Engineer: The target is methionine--tRNA ligase, possibly just one domain of it: MISWQYFEKVEMRTGTITSVEDFPEAKNPSYKLTINFGSFGVKKSSAQVTKLYKKEELVNKQVVAVTNFPPKQIANFVSEVLVLGVILDNKDVVLLTPDKAVPNGKRIA

The starting design is a nanobody, numbered sequentially rather than by an antibody scheme: EVQLLESGGGLVQAGDSLRLSCAASGRPIETYTTGWFRQAPGKEREFVAAIGAYTDITYYADSVKGRFTISRDNAKNTVYLQMNSLKPEDTAIYYCAASSRNLGGKIVRAKRYDYWGQGTQVTVSS

Computed backbone of the complex, before any changes:
Amino acid sequence: MISWQYFEKVEMRTGTITSVEDFPEAKNPSYKLTINFGSFGVKKSSAQVTKLYKKEELVNKQVVAVTNFPPKQIANFVSEVLVLGVILDNKDVVLLTPDKAVPNGKRIA
Amino acid sequence: EVQLLESGGGLVQAGDSLRLSCAASGRPIETYTTGWFRQAPGKEREFVAAIGAYTDITYYADSVKGRFTISRDNAKNTVYLQMNSLKPEDTAIYYCAASSRNLGGKIVRAKRYDYWGQGTQVTVSS
């Protein structure tokens, strides 16, 4: 069981995917995402979402990401945020998304 | 509910420019993905251009790329379609449409839009 204090330390915000690139250097099949978080800037992330999503359907999609992890080096790429998703039993990932369009950079509670 | 009203249509010659306006009321237009669709006589409604909610991400049909530009003015609560180098095949009724959904790349699909204007006629003579 966690306390409210621990939950508050996790900063989750909305962002819009603005570009998607293949990430062949990744160990597992992944895309490199560029995500606009509004006043919190543009951030990059790697995400293992290649099985269920084509690149063109991801551009303009809004997502939820944890924005306060330290950056992580993955091969020649620095992943700055963790995009949230549902991990299925077969390891496919379904993105966690707002159901309606929202402003970028809004905090999740 | 948002209500949409198109304007700016008319009769022009090939090579001319027109600017269509989609004025929104009831809700801020920036909270919606907004698209332009058109329907020529005897044809199915087709996608023209769209702009994402809260973003400047834009989409264009191949037939209009380089000639048409979609933009949004939040202060005027209006989305515009600037149509340059008009051709007779651009003749159609142009409809503005809006969706509050998080569409991603499905922004090009008419069935994803819940709110529609009445349409404005654009006629391009040779």

Where do they meet?

Analyst: The target site spans strand residues T16 to T18 and N60 to Q62, helical E56 and E57, and loop residues V59 and T97 to P103. The nanobody engages it through CDR2 and CDR3. Every structure and outcome here is computed, not measured.

Engineer: True or false: G104S changes predicted binding very little.

Analyst: False; predicted binding deteriorates sharply. Binder G104, in CDR3, makes a backbone hydrogen bond to target N60, and the serine mutant has no reliable pose. The loop may need a backbone shape that glycine adopts most easily.

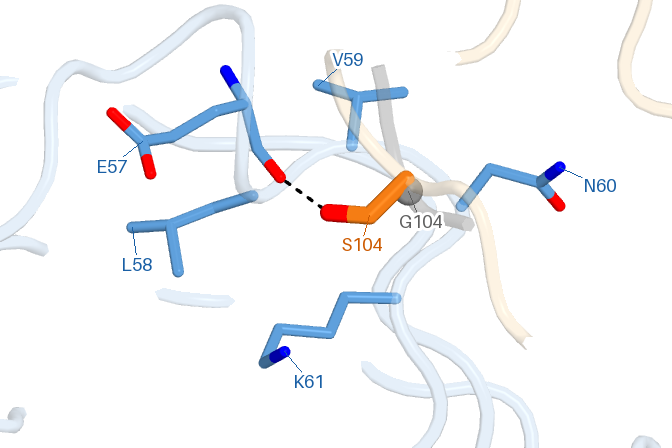
G104S near target E57 to K61, with the old side chain gray, the new one orange and target residues blue. Here and below, any dashes link polar atoms that lie close in one sampled model; the text counts only contacts that most of the models share.

Engineer: Good or bad for predicted binding: G104T?

Analyst: Very bad. Again no dependable pose remains to show the bond to target N60. Branched threonine restricts the backbone more than serine, so the same explanation could apply.

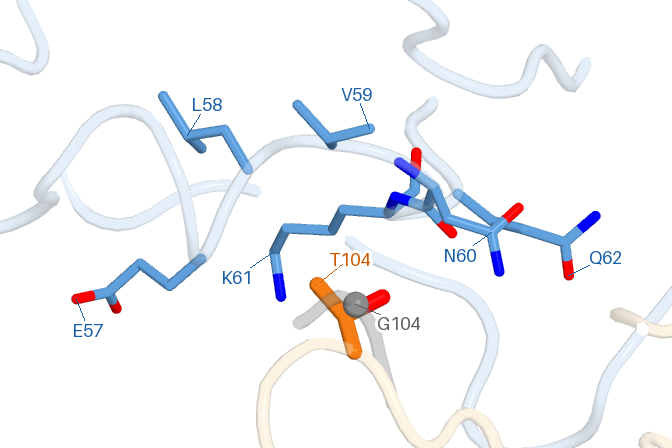
G104T near target E57 to Q62.

Engineer: What does I57L do to the modelled strength of the complex?

Analyst: Weakens it. Binder I57, in CDR2, rests against target T18 and N60, whereas the leucine mutant cannot be placed confidently. Both residues are hydrophobic and equal in size, so the branching position probably matters.

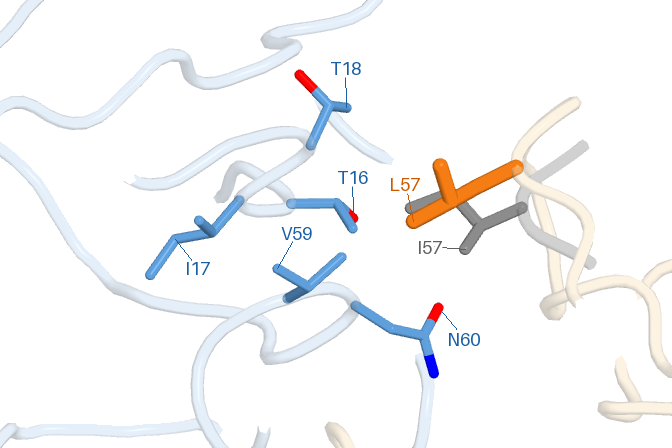
I57L near target T16 to T18, V59 and N60.

Engineer: Quick sanity check on Y54S: gain, loss, or wash?

Analyst: A large predicted loss. This CDR2 tyrosine lies against target A101, V102 and P103, a nonpolar patch suited to a broad ring. Serine presumably cannot cover it, and the pose becomes uncertain.

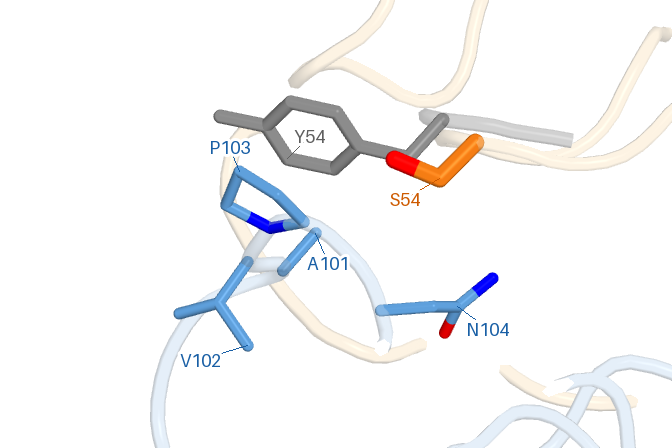
Y54S near target A101 to N104.

Engineer: Is the mutant with Y59R and G105M predicted to bind less well than the working design?

Analyst: Yes, much weaker binding is predicted. Binder Y59, in CDR2, hydrogen-bonds to the backbone of target V59 and leans on N60, while binder G105, in CDR3, bonds backbone to backbone with target E57. No trustworthy pose survives, and either substitution could be responsible.

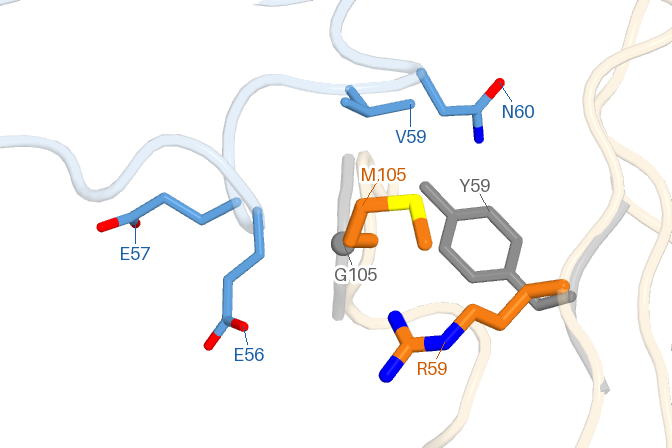
Y59R and G105M near target E56, E57, V59 and N60.

Engineer: True or false: G52I makes little predicted difference.

Analyst: False; predicted binding falls steeply. Binder G52, in CDR2, only grazes target N60. Isoleucine may crowd that spot or distort the loop, though the mutant's pose is too uncertain to tell.

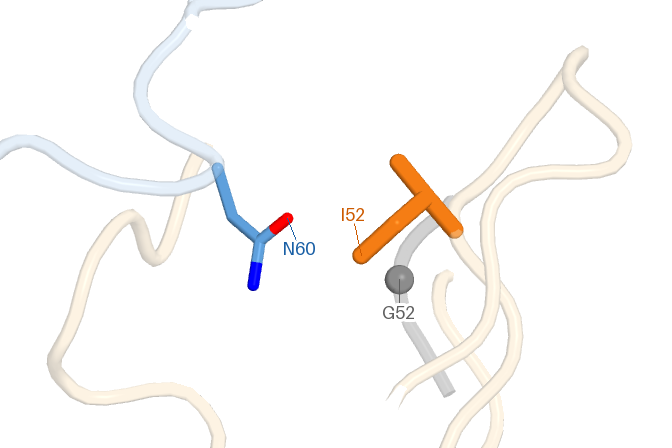
G52I near target N60.

Engineer: Good or bad: I57L together with G104L?

Analyst: Very bad, by prediction. The original residues touch target T18 and N60, and the mutant has no settled pose. I57L alone costs less, suggesting that leucine at binder position 104 adds its own penalty.

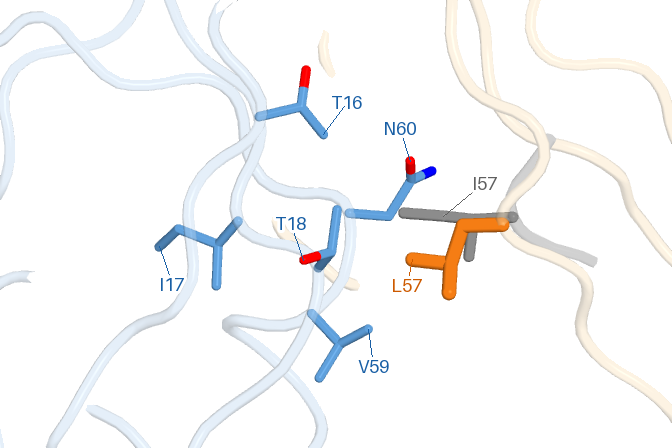
I57L near target T16 to T18, V59 and N60.

Engineer: What do Y59F and A110E do to the complex?

Analyst: They are predicted to strengthen it, and this mutant becomes the working design. Binder F59 gives up the hydrogen bond to target V59 but packs against both V59 and N60, so the hydroxyl appears dispensable. Binder position 110, in CDR3, has no lasting target contact as alanine or glutamate. Better ring packing is plausible, but neither substitution is tested alone.

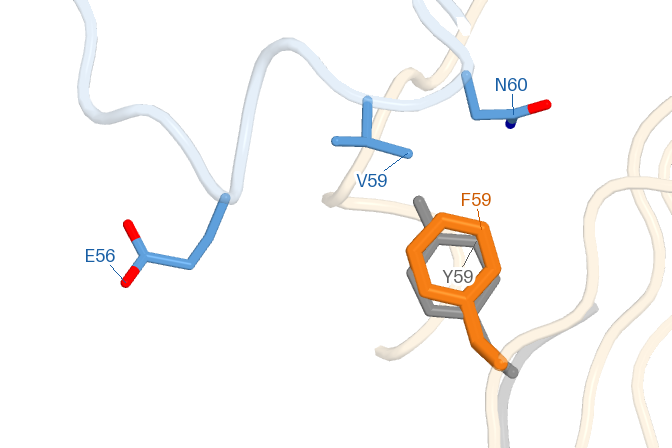
Y59F near target E56, V59 and N60.

Engineer: Gain, loss, or wash for N102T?

Analyst: A predicted loss. Binder N102, in CDR3, hydrogen-bonds to the backbones of target Q62 and P98, packs against Q62, and pairs its own backbone with target D99. Threonine touches target Q62 and A101 but bonds to N60 instead, and binder G104 loses its bond to N60. Asparagine's longer amide seems better at bridging the two target segments.

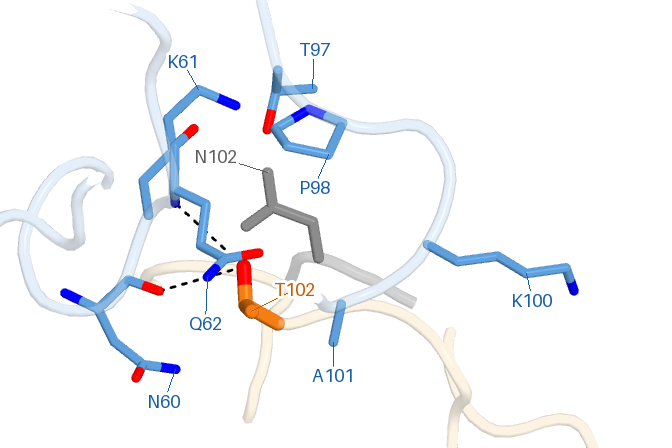
N102T near target N60 to Q62, T97, P98, K100 and A101.

Engineer: Is weaker binding expected from T31Y with F59Y?

Analyst: Yes, weaker binding is expected. Binder position 31, in CDR1, only brushes target A101 either way. Binder Y59 regains its hydrogen bond to target V59 and still meets N60, yet the design suffers. That fits a preference for phenylalanine, although T31Y could be the cause.

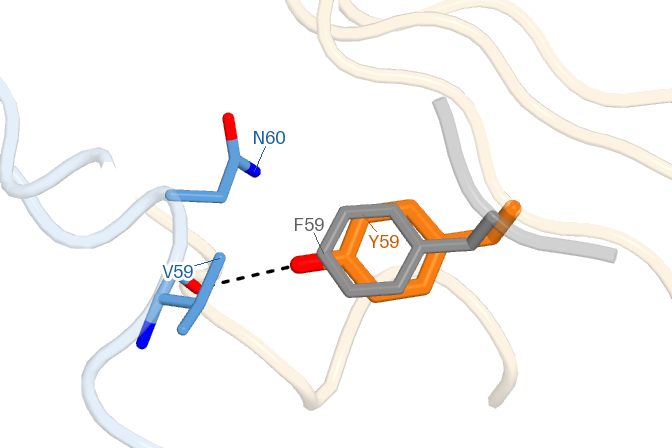
F59Y near target V59 and N60.

Engineer: True or false: S100D with R101K changes predicted binding very little.

Analyst: False; predicted binding improves, and both CDR3 substitutions enter the working design. Binder S100 hydrogen-bonds to target K100; aspartate makes that a salt bridge and keeps the backbone bond to target A101. Binder position 101 only skims target D99 to A101, as arginine or lysine. The charge pair is the likelier explanation, but it is not isolated.

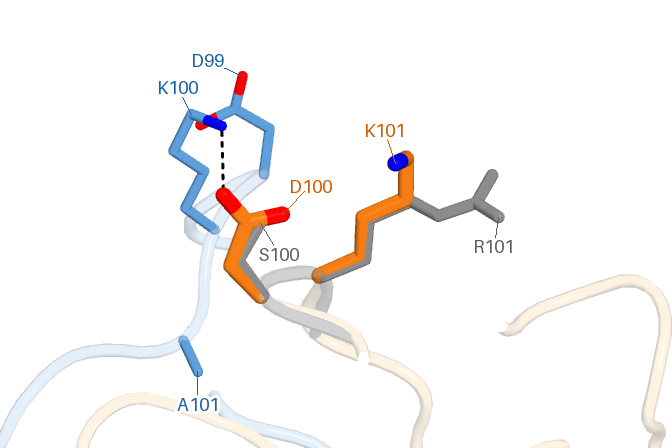
S100D and R101K near target D99, K100 and A101.

Engineer: Good or bad: F59Y combined with N102T?

Analyst: Very bad for predicted binding. Binder Y59 again bonds to target V59, and binder I57 gains contact there. But T102 merely rests on target Q62 and A101, without asparagine's hydrogen bonds. Binder G104 and G105 also lose backbone bonds to target N60 and V59, respectively. CDR3 appears to loosen, though the blame cannot be cleanly divided.

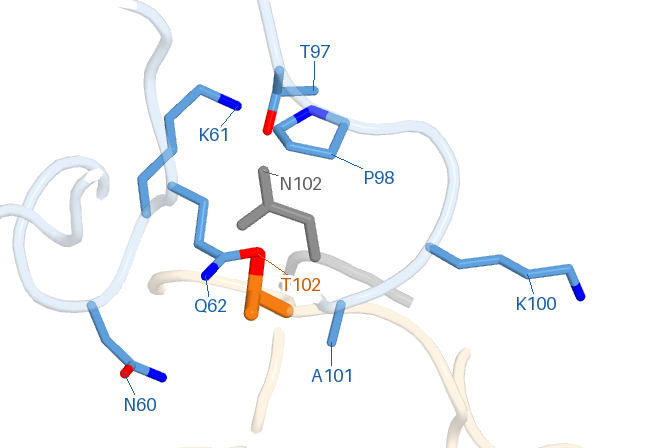
N102T near target N60 to Q62, T97, P98, K100 and A101.

Engineer: What do G104L and G105S do to the complex?

Analyst: They greatly weaken it in the prediction. In the working design, these glycines make backbone bonds to target N60, E57 and V59; the mutant has no credible pose. Side chains may hinder that close approach, though the separate effects are unknown.

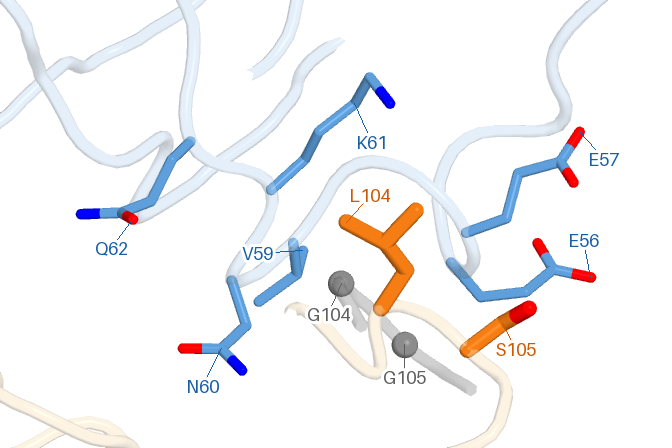
G104L and G105S near target E56, E57 and V59 to Q62.

Engineer: Quick check on T55G with G104A: gain, loss, or wash?

Analyst: A large predicted loss. Binder position 55, in CDR2, loses its contact with target T16. Binder A104 keeps the bond to target N60 and even touches K61, but binder N102 and G105 lose backbone bonds to target D99 and V59, respectively. A methyl group can be accommodated, then, but may shift the loop. The missing threonine could matter too.

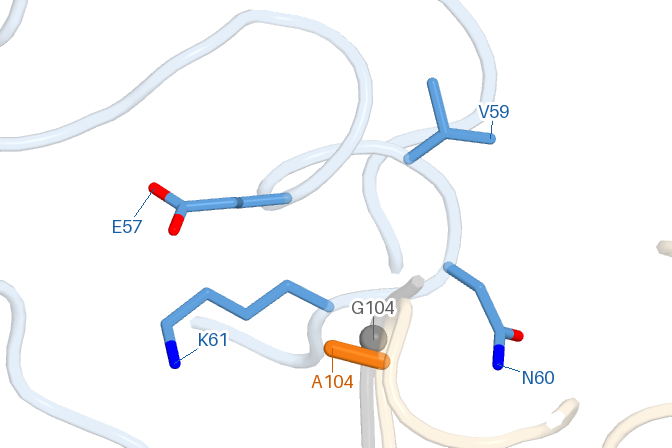
G104A near target E57 and V59 to K61.

Engineer: Is the T33S mutant expected to bind less well than the working design?

Analyst: No; better binding is predicted, and T33S is carried forward. Neither threonine nor serine at this binder CDR1 position touches the target consistently, so the contacts don't explain the gain.

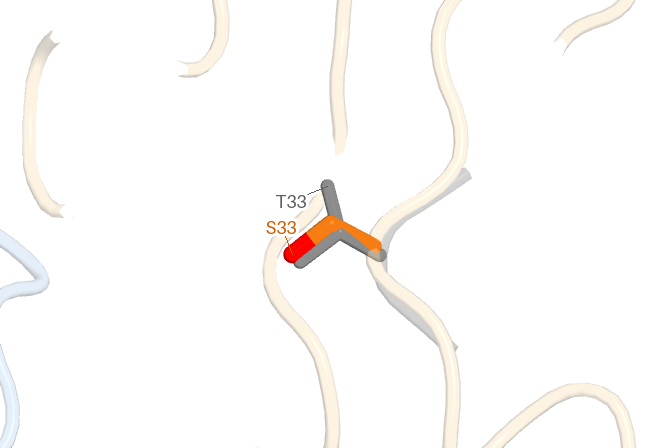
T33S, with no target residue close enough to draw.

Engineer: True or false: Y54L with G105N leaves predicted binding about the same.

Analyst: False; predicted binding deteriorates badly. Binder Y54 covers target A101 to P103, and binder G105 bonds to the backbones of target E57 and V59. The mutant cannot be positioned reliably. Leucine is hydrophobic but lacks the flat ring, and asparagine may disturb CDR3; either could be responsible.

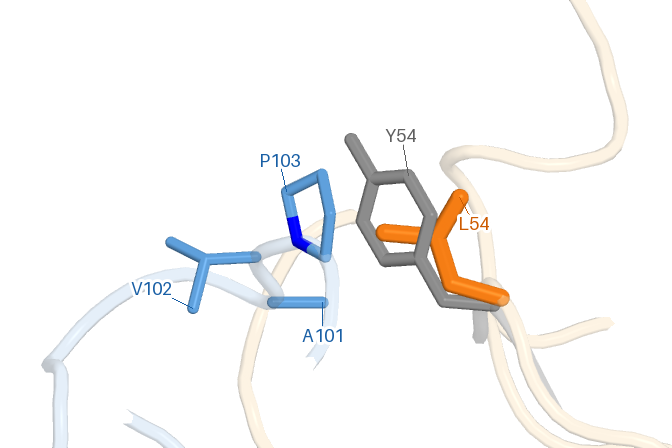
Y54L near target A101, V102 and P103.

Engineer: Which design comes out best overall?

Analyst: The one carrying T33S, Y59F, S100D, R101K and A110E. It has a confidently modelled interface and is predicted to bind far better than the start.

Its sequence is: EVQLLESGGGLVQAGDSLRLSCAASGRPIETYSTGWFRQAPGKEREFVAAIGAYTDITFYADSVKGRFTISRDNAKNTVYLQMNSLKPEDTAIYYCAASDKNLGGKIVREKRYDYWGQGTQVTVSS

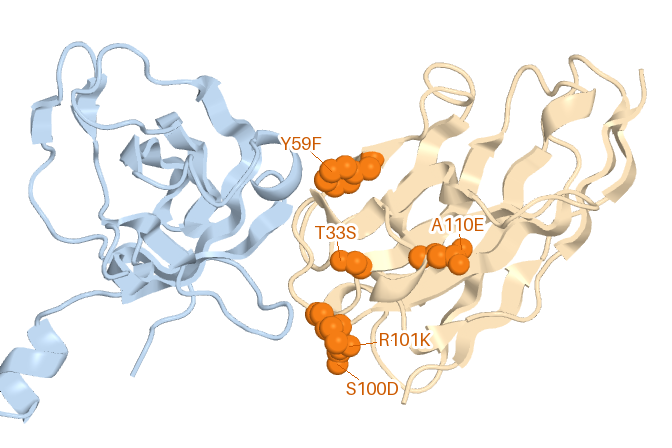
The final complex, with the target pale blue, the binder pale orange and side chains that differ from the start as orange spheres.

Engineer: So what does this target want from a binder?

Analyst: In CDR2, the predictions favor Y54's ring over target A101 to P103, branched I57 against target T18 and N60, and glycine at 52. The best design also places T55 on target T16 and F59 against target V59 and N60, though neither is tested alone.

In CDR3, they favor N102's amide bridging the backbones of target Q62 and P98, and probably an acidic residue at 100 facing target K100. Glycine at binder 104, and probably at 105, suits backbone bonding to target E57, V59 and N60. Away from the contacts, serine is preferred to threonine at binder 33.

They argue against adding side chains at those glycines, shrinking binder Y54, or assuming that similar residues, such as leucine for I57 or threonine for N102, will do the same job.